# Mutating a helical minibinder against a bacterial decarboxylase

The starting design is a 78-residue minibinder that lays its first helix across helices and loops of its target, 2-oxo-4-hydroxy-4-carboxy-5-ureidoimidazoline decarboxylase from Piscirickettsiaceae.

Target: MTLMELNQLSESQFVEACAPLLEHCEWVLPKLAAVRPFASLAVMQERLAQLIQAAPLEQQHEALCQHPKLGVGRAQPGFSQSEQKGAGLSQLTEPEMALFAELNERYESKMGFPFVVAVAGMTKETILEQMRSRSEATPEQEWPVALAELIKIAQLRVCKLVSDA

Starting design: HSPEVEAEIQMLEFKLFPTRNRMEMALKILKRRQAFLRENGGSEAQFQAVLRAYKRKLAELIADYRELQRELAAAQAQ

Computed backbone of the complex, before any changes:
């Protein structure tokens, strides 16, 4: 779908087309539709980031909590499955899956939201290093970091969903 | 609200919503560990040790959550 086509959709069509940008965070999509037209993908990405950053903290927290966890396997088809496959997470051994499950649980138990990282260009080893190092921060320090990663994921998905040309 | 009150509300919300999720996680982990013990022949002592640890953790989280709720309500009323 081109950006020109996206700018001309009805709100309901826009919300349906853009639903894959964030899992179960459909509250942002009507607001994103309302700030059309977008002059470029970069402008669309910036407006999406601004809406998420300006959202009530309960909505930000829900967005983090609804994001698919890394290394769980049996992921639903979609951007998260493709992103994790690209990082080598679709073919984890049983011990590797157990390690991801343990690190996800440790992080979420401490922080009160799941671990989120944009996995584009990462390996499973780099991802595990990030999980360990970020687990050392306080929840207050981690919230803006996790939210920035969630925004980055959504911004990367804009480029997969929409073309400038 | 004044900037000072808005900052307090934001700080309390940063703690409140994660604490709610940590309560949910503690309960899920307790249930999963008890199920594992049942499936793998865990002793009654092991079962009770897991139950005691997670009951204590959950009680602390519930108390924290309720205190944060009271503080948030007081700040919002200003």
């Amino acid at each position: 779908m081109t950006l020109m086509e996206l700018n001309q959709l009805s709100e309901s069509q826009f919300v349906e087309a853009c639903a894959p940008l964030l899992e179960h965070c459909e509250w942002v999509l009507p607001k994103l539709a309302a700030v059309r037209p977008f002059a470029s993908l970069a402008v669309m990405q910036e407006r999406l980031a601004q809406l998420i950053q300006a959202a009530p903290l309960e909505q930000q927290h829900e967005a983090l909590c609804q994001h698919p966890k890394l290394g769980v396997g049996r992921a639903q088809p979609g951007f998260s499955q493709s992103e994790q496959k690209g990082a080598g997470l679709s073919q984890l051994t049983e011990p590797e899956m157990a390690l991801f499950a343990e690190l996800n649980e440790r992080y979420e138990s401490k922080m009160g939201f799941p671990f989120v990282v944009a996995v584009a260009g990462m390996t499973k080893e780099t991802i595990l290093e990030q999980m360990r190092s970020r687990s050392e921060a306080t929840p207050e320090q981690e919230w803006p970091v996790a939210l920035a990663e969630l925004i980055k994921i959504a911004q990367l998905r804009v480029c997969k969903l929409v073309s400038d040309a | 609200h004044s900037p000072e009150v808005e900052a307090e509300i934001q700080m309390l919300e940063f703690k409140l919503f994660p604490t709610r999720n940590r309560m949910e996680m503690a309960l899920k982990i307790l249930k999963r560990r008890q199920a594992f013990l049942r499936e793998n022949g865990g002793s009654e002592a092991q079962f009770q040790a897991v139950l005691r640890a997670y009951k204590r953790k959950l009680a602390e989280l519930i108390a924290d959550y309720r205190e944060l709720q009271r503080e948030l309500a007081a700040a919002q009323a200003q």

The binder's Phe14, Phe17 and Pro18 cover a patch around target Leu57, His61 and Trp143. Further along, binder Asn21 and Arg22 meet the target loop at Gly112, and binder Met25 lies against target Glu105 and Glu108. Every structure and outcome here is computed, and none comes from an experiment.

Each mutant is built on and compared with the reference, the best design so far. All mutations are in the binder.

## Phe17→Arg and Pro18→Thr

Problem: Phe17 rests on target Leu57, Glu58 and His61, and Pro18 on His61, Gly112 and Trp143. Does this mutant bind more poorly, as a colleague suspects?

Solution: Yes, predicted binding is far poorer, and no reliable pose emerges. Two polar replacements probably spoil nonpolar packing, though neither can be blamed alone.

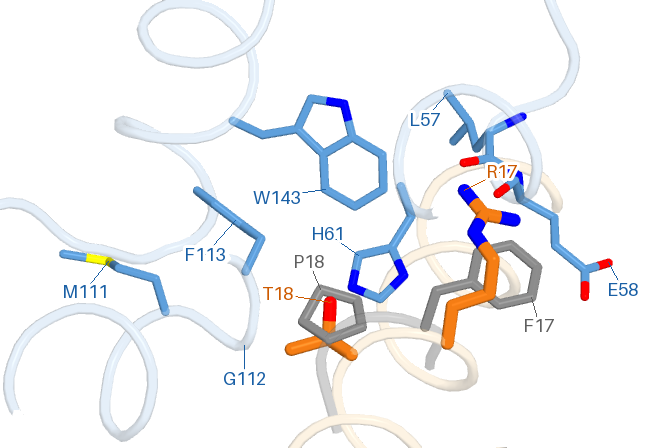
Phe17→Arg and Pro18→Thr overlaid on the reference pose, with old side chains gray, new ones orange and target residues, including Leu57, His61 and Trp143, blue. Throughout, dashed lines are the polar contacts of just the one model drawn; the text counts only contacts that most of the models share.

## Arg22→Tyr

Problem: Arg22 hydrogen-bonds to the target backbone at Ser109 and touches Gly112. How does tyrosine fare?

Solution: It fares far worse in the prediction, which cannot place the binder with confidence. A rigid ring may fit poorly where flexible arginine reaches the backbone.

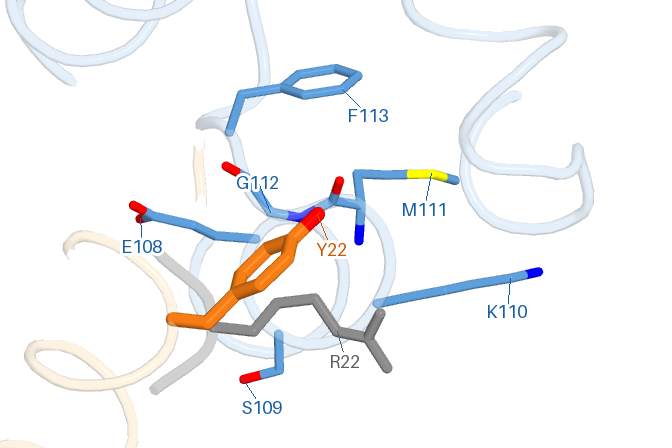
Arg22→Tyr overlaid on the reference pose beside target Ser109 and Gly112.

## Lys57→Arg

Problem: Lys57, on the binder's second helix, has no lasting target contact. Is there any benefit from arginine?

Solution: Yes, there is a predicted benefit, and this mutant becomes the reference. Arg57 makes no lasting contact either, so the contacts leave the gain unexplained.

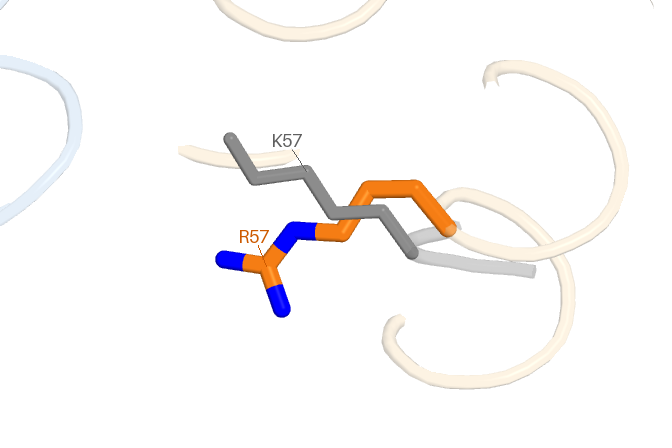
Lys57→Arg, with no target residue near enough to draw.

## Phe17→Ser and Met25→Lys

Problem: Phe17 covers target Leu57, Glu58 and His61, while Met25 lies on Glu105 and Glu108. Do these mutations weaken or strengthen binding?

Solution: They greatly weaken predicted binding, leaving no dependable pose. Lysine might seem suited to the glutamates, but the pair removes two hydrophobic side chains, which probably costs more.

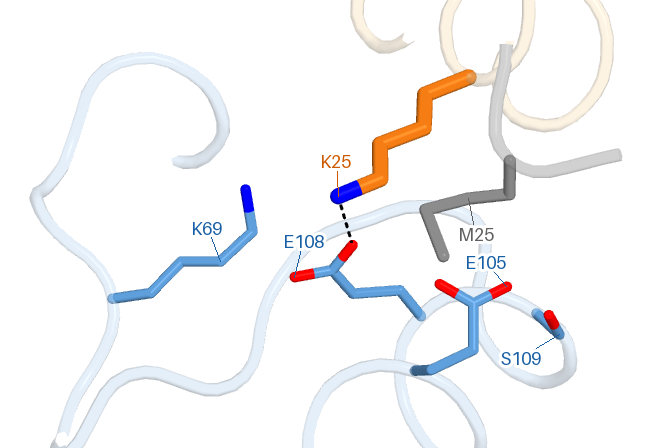
Met25→Lys near target Lys69, Glu105 and Glu108.

## Phe14→Tyr and Arg22→Tyr

Problem: Phe14 touches target Leu57 and Trp143, and Arg22 bonds to the target backbone at Ser109 and Lys110. Is a colleague justified in expecting poorer binding?

Solution: Yes, modelled binding is far poorer, and the pose is uncertain. Arg22→Tyr is already damaging alone, so this says little about Tyr14.

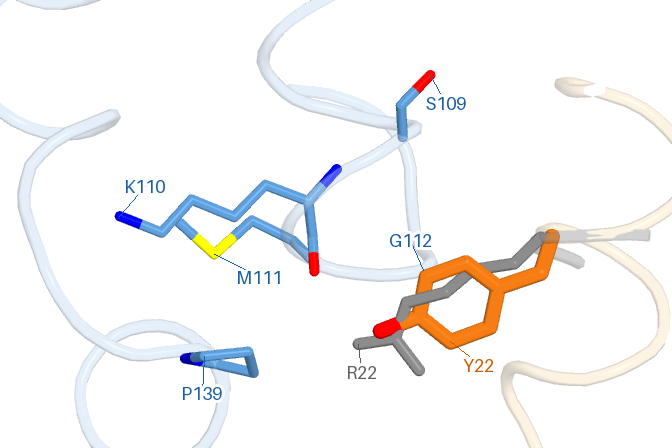
Arg22→Tyr overlaid on the reference pose near target Ser109, Lys110 and Gly112.

## Arg22→Met

Problem: Besides bonding to the backbone, Arg22 leans on target Gly112. How does methionine compare?

Solution: It is predicted to do far worse. Met22 still touches Gly112, but its side chain cannot donate hydrogen bonds, which seem important in this reference. A new contact between binder Asn21 and target His61 does not compensate.

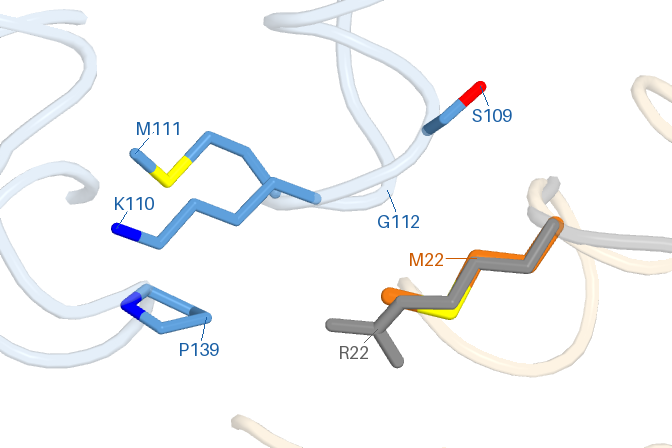
Arg22→Met beside target Ser109, Lys110 and Gly112.

## Met11→Ser and Pro18→Leu

Problem: Met11 has no stable target contact, while Pro18 sits on target His61, Gly112 and Trp143. Does the pair bring any benefit?

Solution: Yes, a large predicted one, and both mutations carry forward into the new reference. Leu18 nestles against target Pro139, Glu140 and Trp143, while Ser11 has no stable partner. Other contacts shift: binder Lys15 reaches Glu140 and binder Arg22 reaches Pro139, while hydrogen bonds from binder Asn21 and Arg22 to target Glu108 and Ser109 disappear. Leucine plausibly improves packing and relieves proline's strain on the helix, but its share is not isolated.

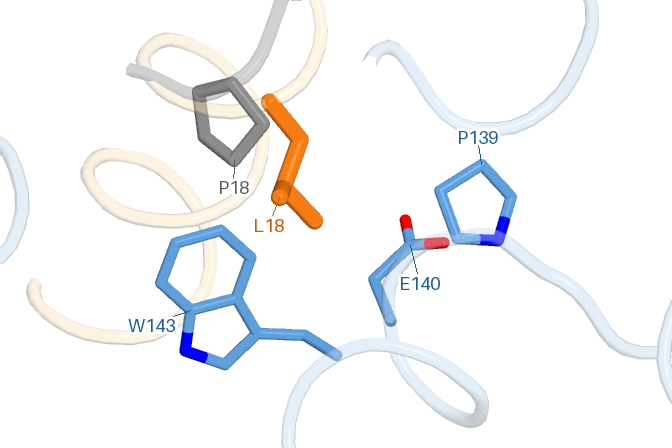
Pro18→Leu near target Pro139, Glu140 and Trp143, with the old binder overlaid on the new pose.

## Lys15→Ala and Asn21→Asp

Problem: Lys15 lies against target Glu140, and Asn21 against His61 and Gly112. Does the pair strengthen or weaken binding?

Solution: It sharply weakens computed binding. Ala15 only grazes Glu140, although Asp21 keeps its neighbours and hydrogen-bonds to His61. Removing a positive charge and adding a negative one probably suits this glutamate-rich surface badly.

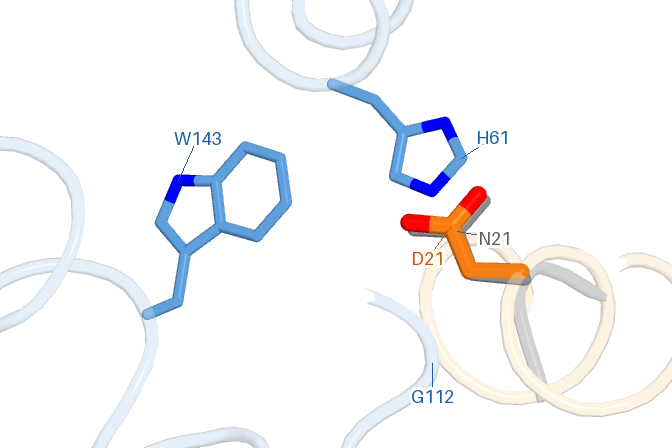
Asn21→Asp beside target His61, Gly112 and Trp143.

## Arg22→Met and Arg33→His

Problem: Arg22 now bonds to the target backbone at Lys110 and touches Met111, Gly112 and Pro139. Arg33 forms a salt bridge with target Glu105. Is it true, as a colleague thinks, that this mutant binds more poorly?

Solution: No, predicted binding is comparable, and the reference stays. Met22 touches only Pro139, and His33 hydrogen-bonds to Glu105. The shifted interface may rely less on arginine at position 22, or His33 may offset a loss.

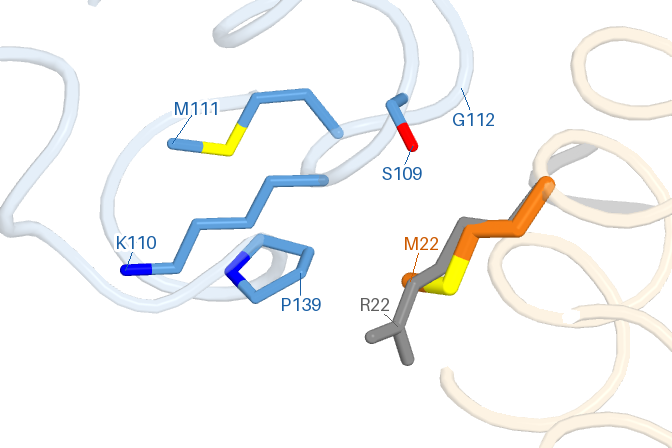
Arg22→Met near target Lys110, Gly112 and Pro139.

## Leu18→Glu

Problem: Leu18 fits against target Pro139, Glu140 and Trp143. How does glutamate fare there?

Solution: It is predicted to fare worse. Glu18 bonds to the backbone of Glu140 but loses Trp143 and brings its negative charge near Glu140's own. Repulsion and lost hydrophobic contact are the likely costs.

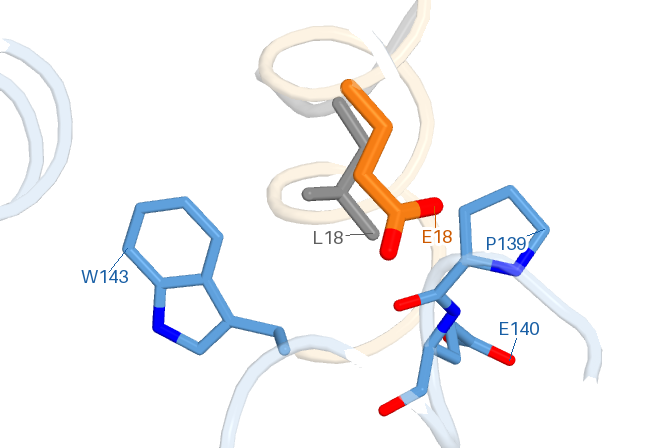
Leu18→Glu beside target Pro139, Glu140 and Trp143.

## Leu18→Arg

Problem: Leu18's target neighbours include the acidic Glu140. Is there any benefit from arginine?

Solution: None, as it is a predicted liability. Arg18 keeps Trp143 but leaves Pro139 and Glu140, touching target Phe113 and bonding to the Met111 backbone instead. The site appears to prefer a compact nonpolar group to either charge.

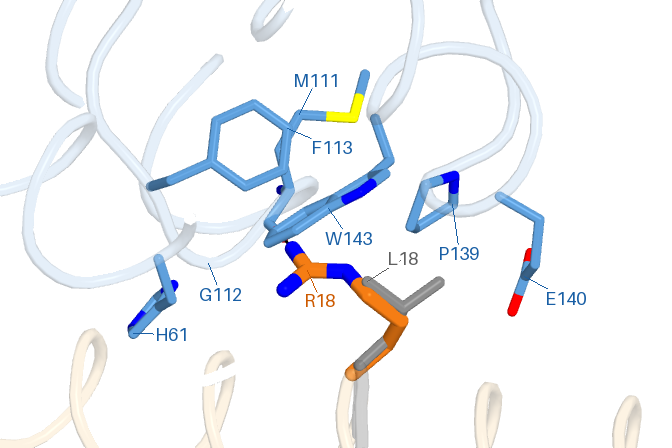
Leu18→Arg among target Met111, Phe113, Glu140 and Trp143.

## Arg57→Pro

Problem: In this reference, binder Arg57 hydrogen-bonds to the backbone of target Ser109. Does proline weaken or strengthen binding?

Solution: It weakens modelled binding. Pro57 has no persistent target contact, though binder Arg20 gains a salt bridge to target Glu58. The lost bond need not be the cause, since proline may distort the second helix.

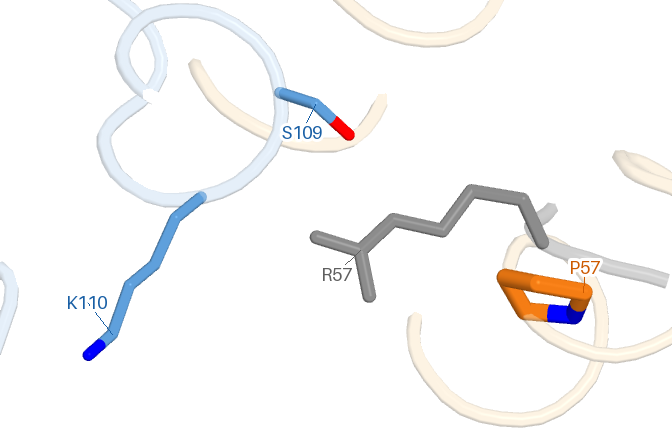
Arg57→Pro near target Ser109 and Lys110.

## Arg22→Gln and Met25→Gln

Problem: Arg22 contacts target Lys110, Met111, Gly112 and Pro139, while Met25 covers Glu108, Gly112 and Phe113. A colleague expects poorer binding. Is that so?

Solution: Yes, the prediction agrees. Gln22 keeps only the backbone bond to Lys110, and Gln25 gains a hydrogen bond to Glu108 but loses Phe113. Hydrogen bonds apparently cannot replace the packing that the pair gives up.

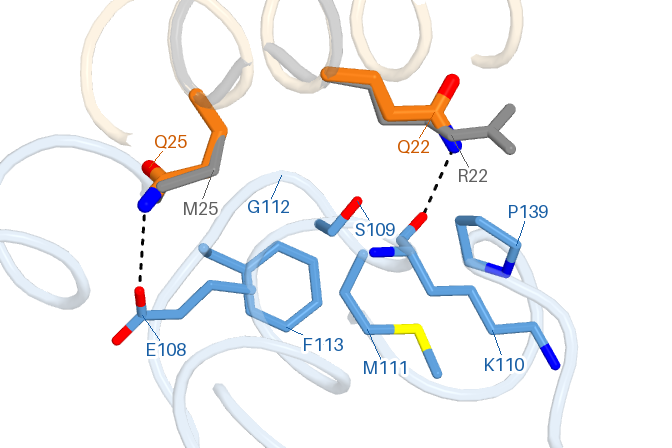
Arg22→Gln and Met25→Gln beside target Glu108, Lys110, Phe113 and Pro139.

## Leu18→Trp

Problem: Leu18 touches target Trp143 as well as Pro139 and Glu140. How does the larger tryptophan compare?

Solution: Its computed binding is far worse. Trp18 retains Pro139 and Glu140 but loses Trp143, suggesting that its rings are too bulky to settle where leucine does.

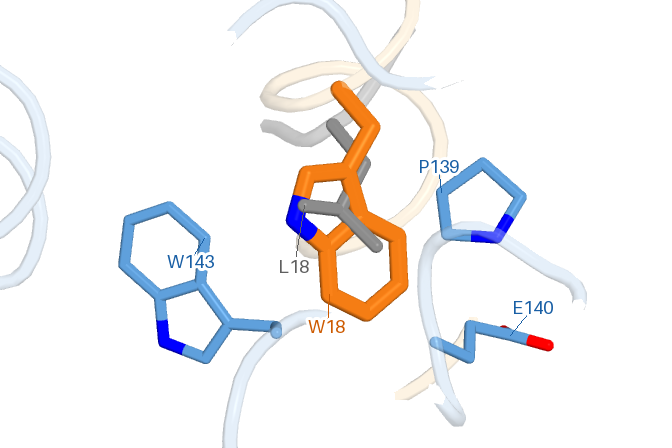
Leu18→Trp near target Pro139, Glu140 and Trp143.

## Arg57→Asp

Problem: Binder Arg57 reaches the target backbone at Ser109. Does reversing its charge bring any benefit?

Solution: Neither benefit nor harm is predicted, so the reference stays. Asp57 has no lasting target contact, while binder Ile29 gains target Glu108 and binder Arg22 loses target Pro139. The Ser109 bond looks dispensable, which points to helix distortion as proline's likely problem.

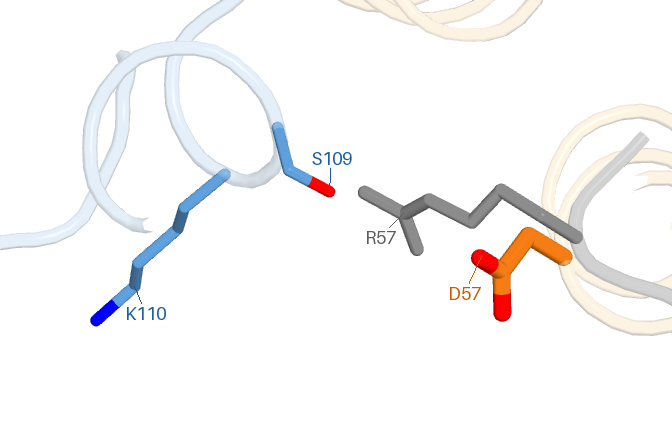
Arg57→Asp near target Ser109 and Lys110.

## What this target wants from a binder

The best design carries Met11→Ser, Pro18→Leu and Lys57→Arg. It is predicted to bind far better than the start, with a confidently modelled interface.

Final design: HSPEVEAEIQSLEFKLFLTRNRMEMALKILKRRQAFLRENGGSEAQFQAVLRAYKRRLAELIADYRELQRELAAAQAQ

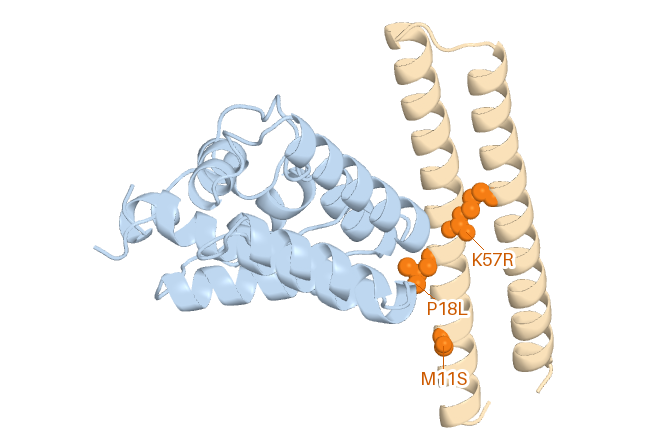
The final complex, with the target pale blue, the binder pale orange and the mutated side chains as orange spheres.

The predictions favor an interface carried by the binder's first helix, with Phe14, Phe17 and a medium-sized aliphatic residue at position 18 covering target Leu57, Pro139 and Trp143. They favor long side chains at binder positions 22 and 25, here arginine and methionine, to wrap the target loop around Gly112. Binder Lys15, Arg32 and Arg33 meet target glutamates and Asn21 offers a neutral group to target His61, though none of these is tested alone.

The predictions argue against charge or great bulk at binder position 18, tyrosine at 22 and proline at 57. Methionine at 22 is tolerated only in the later design, alongside His33. On the evidence of paired mutations, they also disfavor polar replacements for Phe17 and Met25, and a more negative binding face.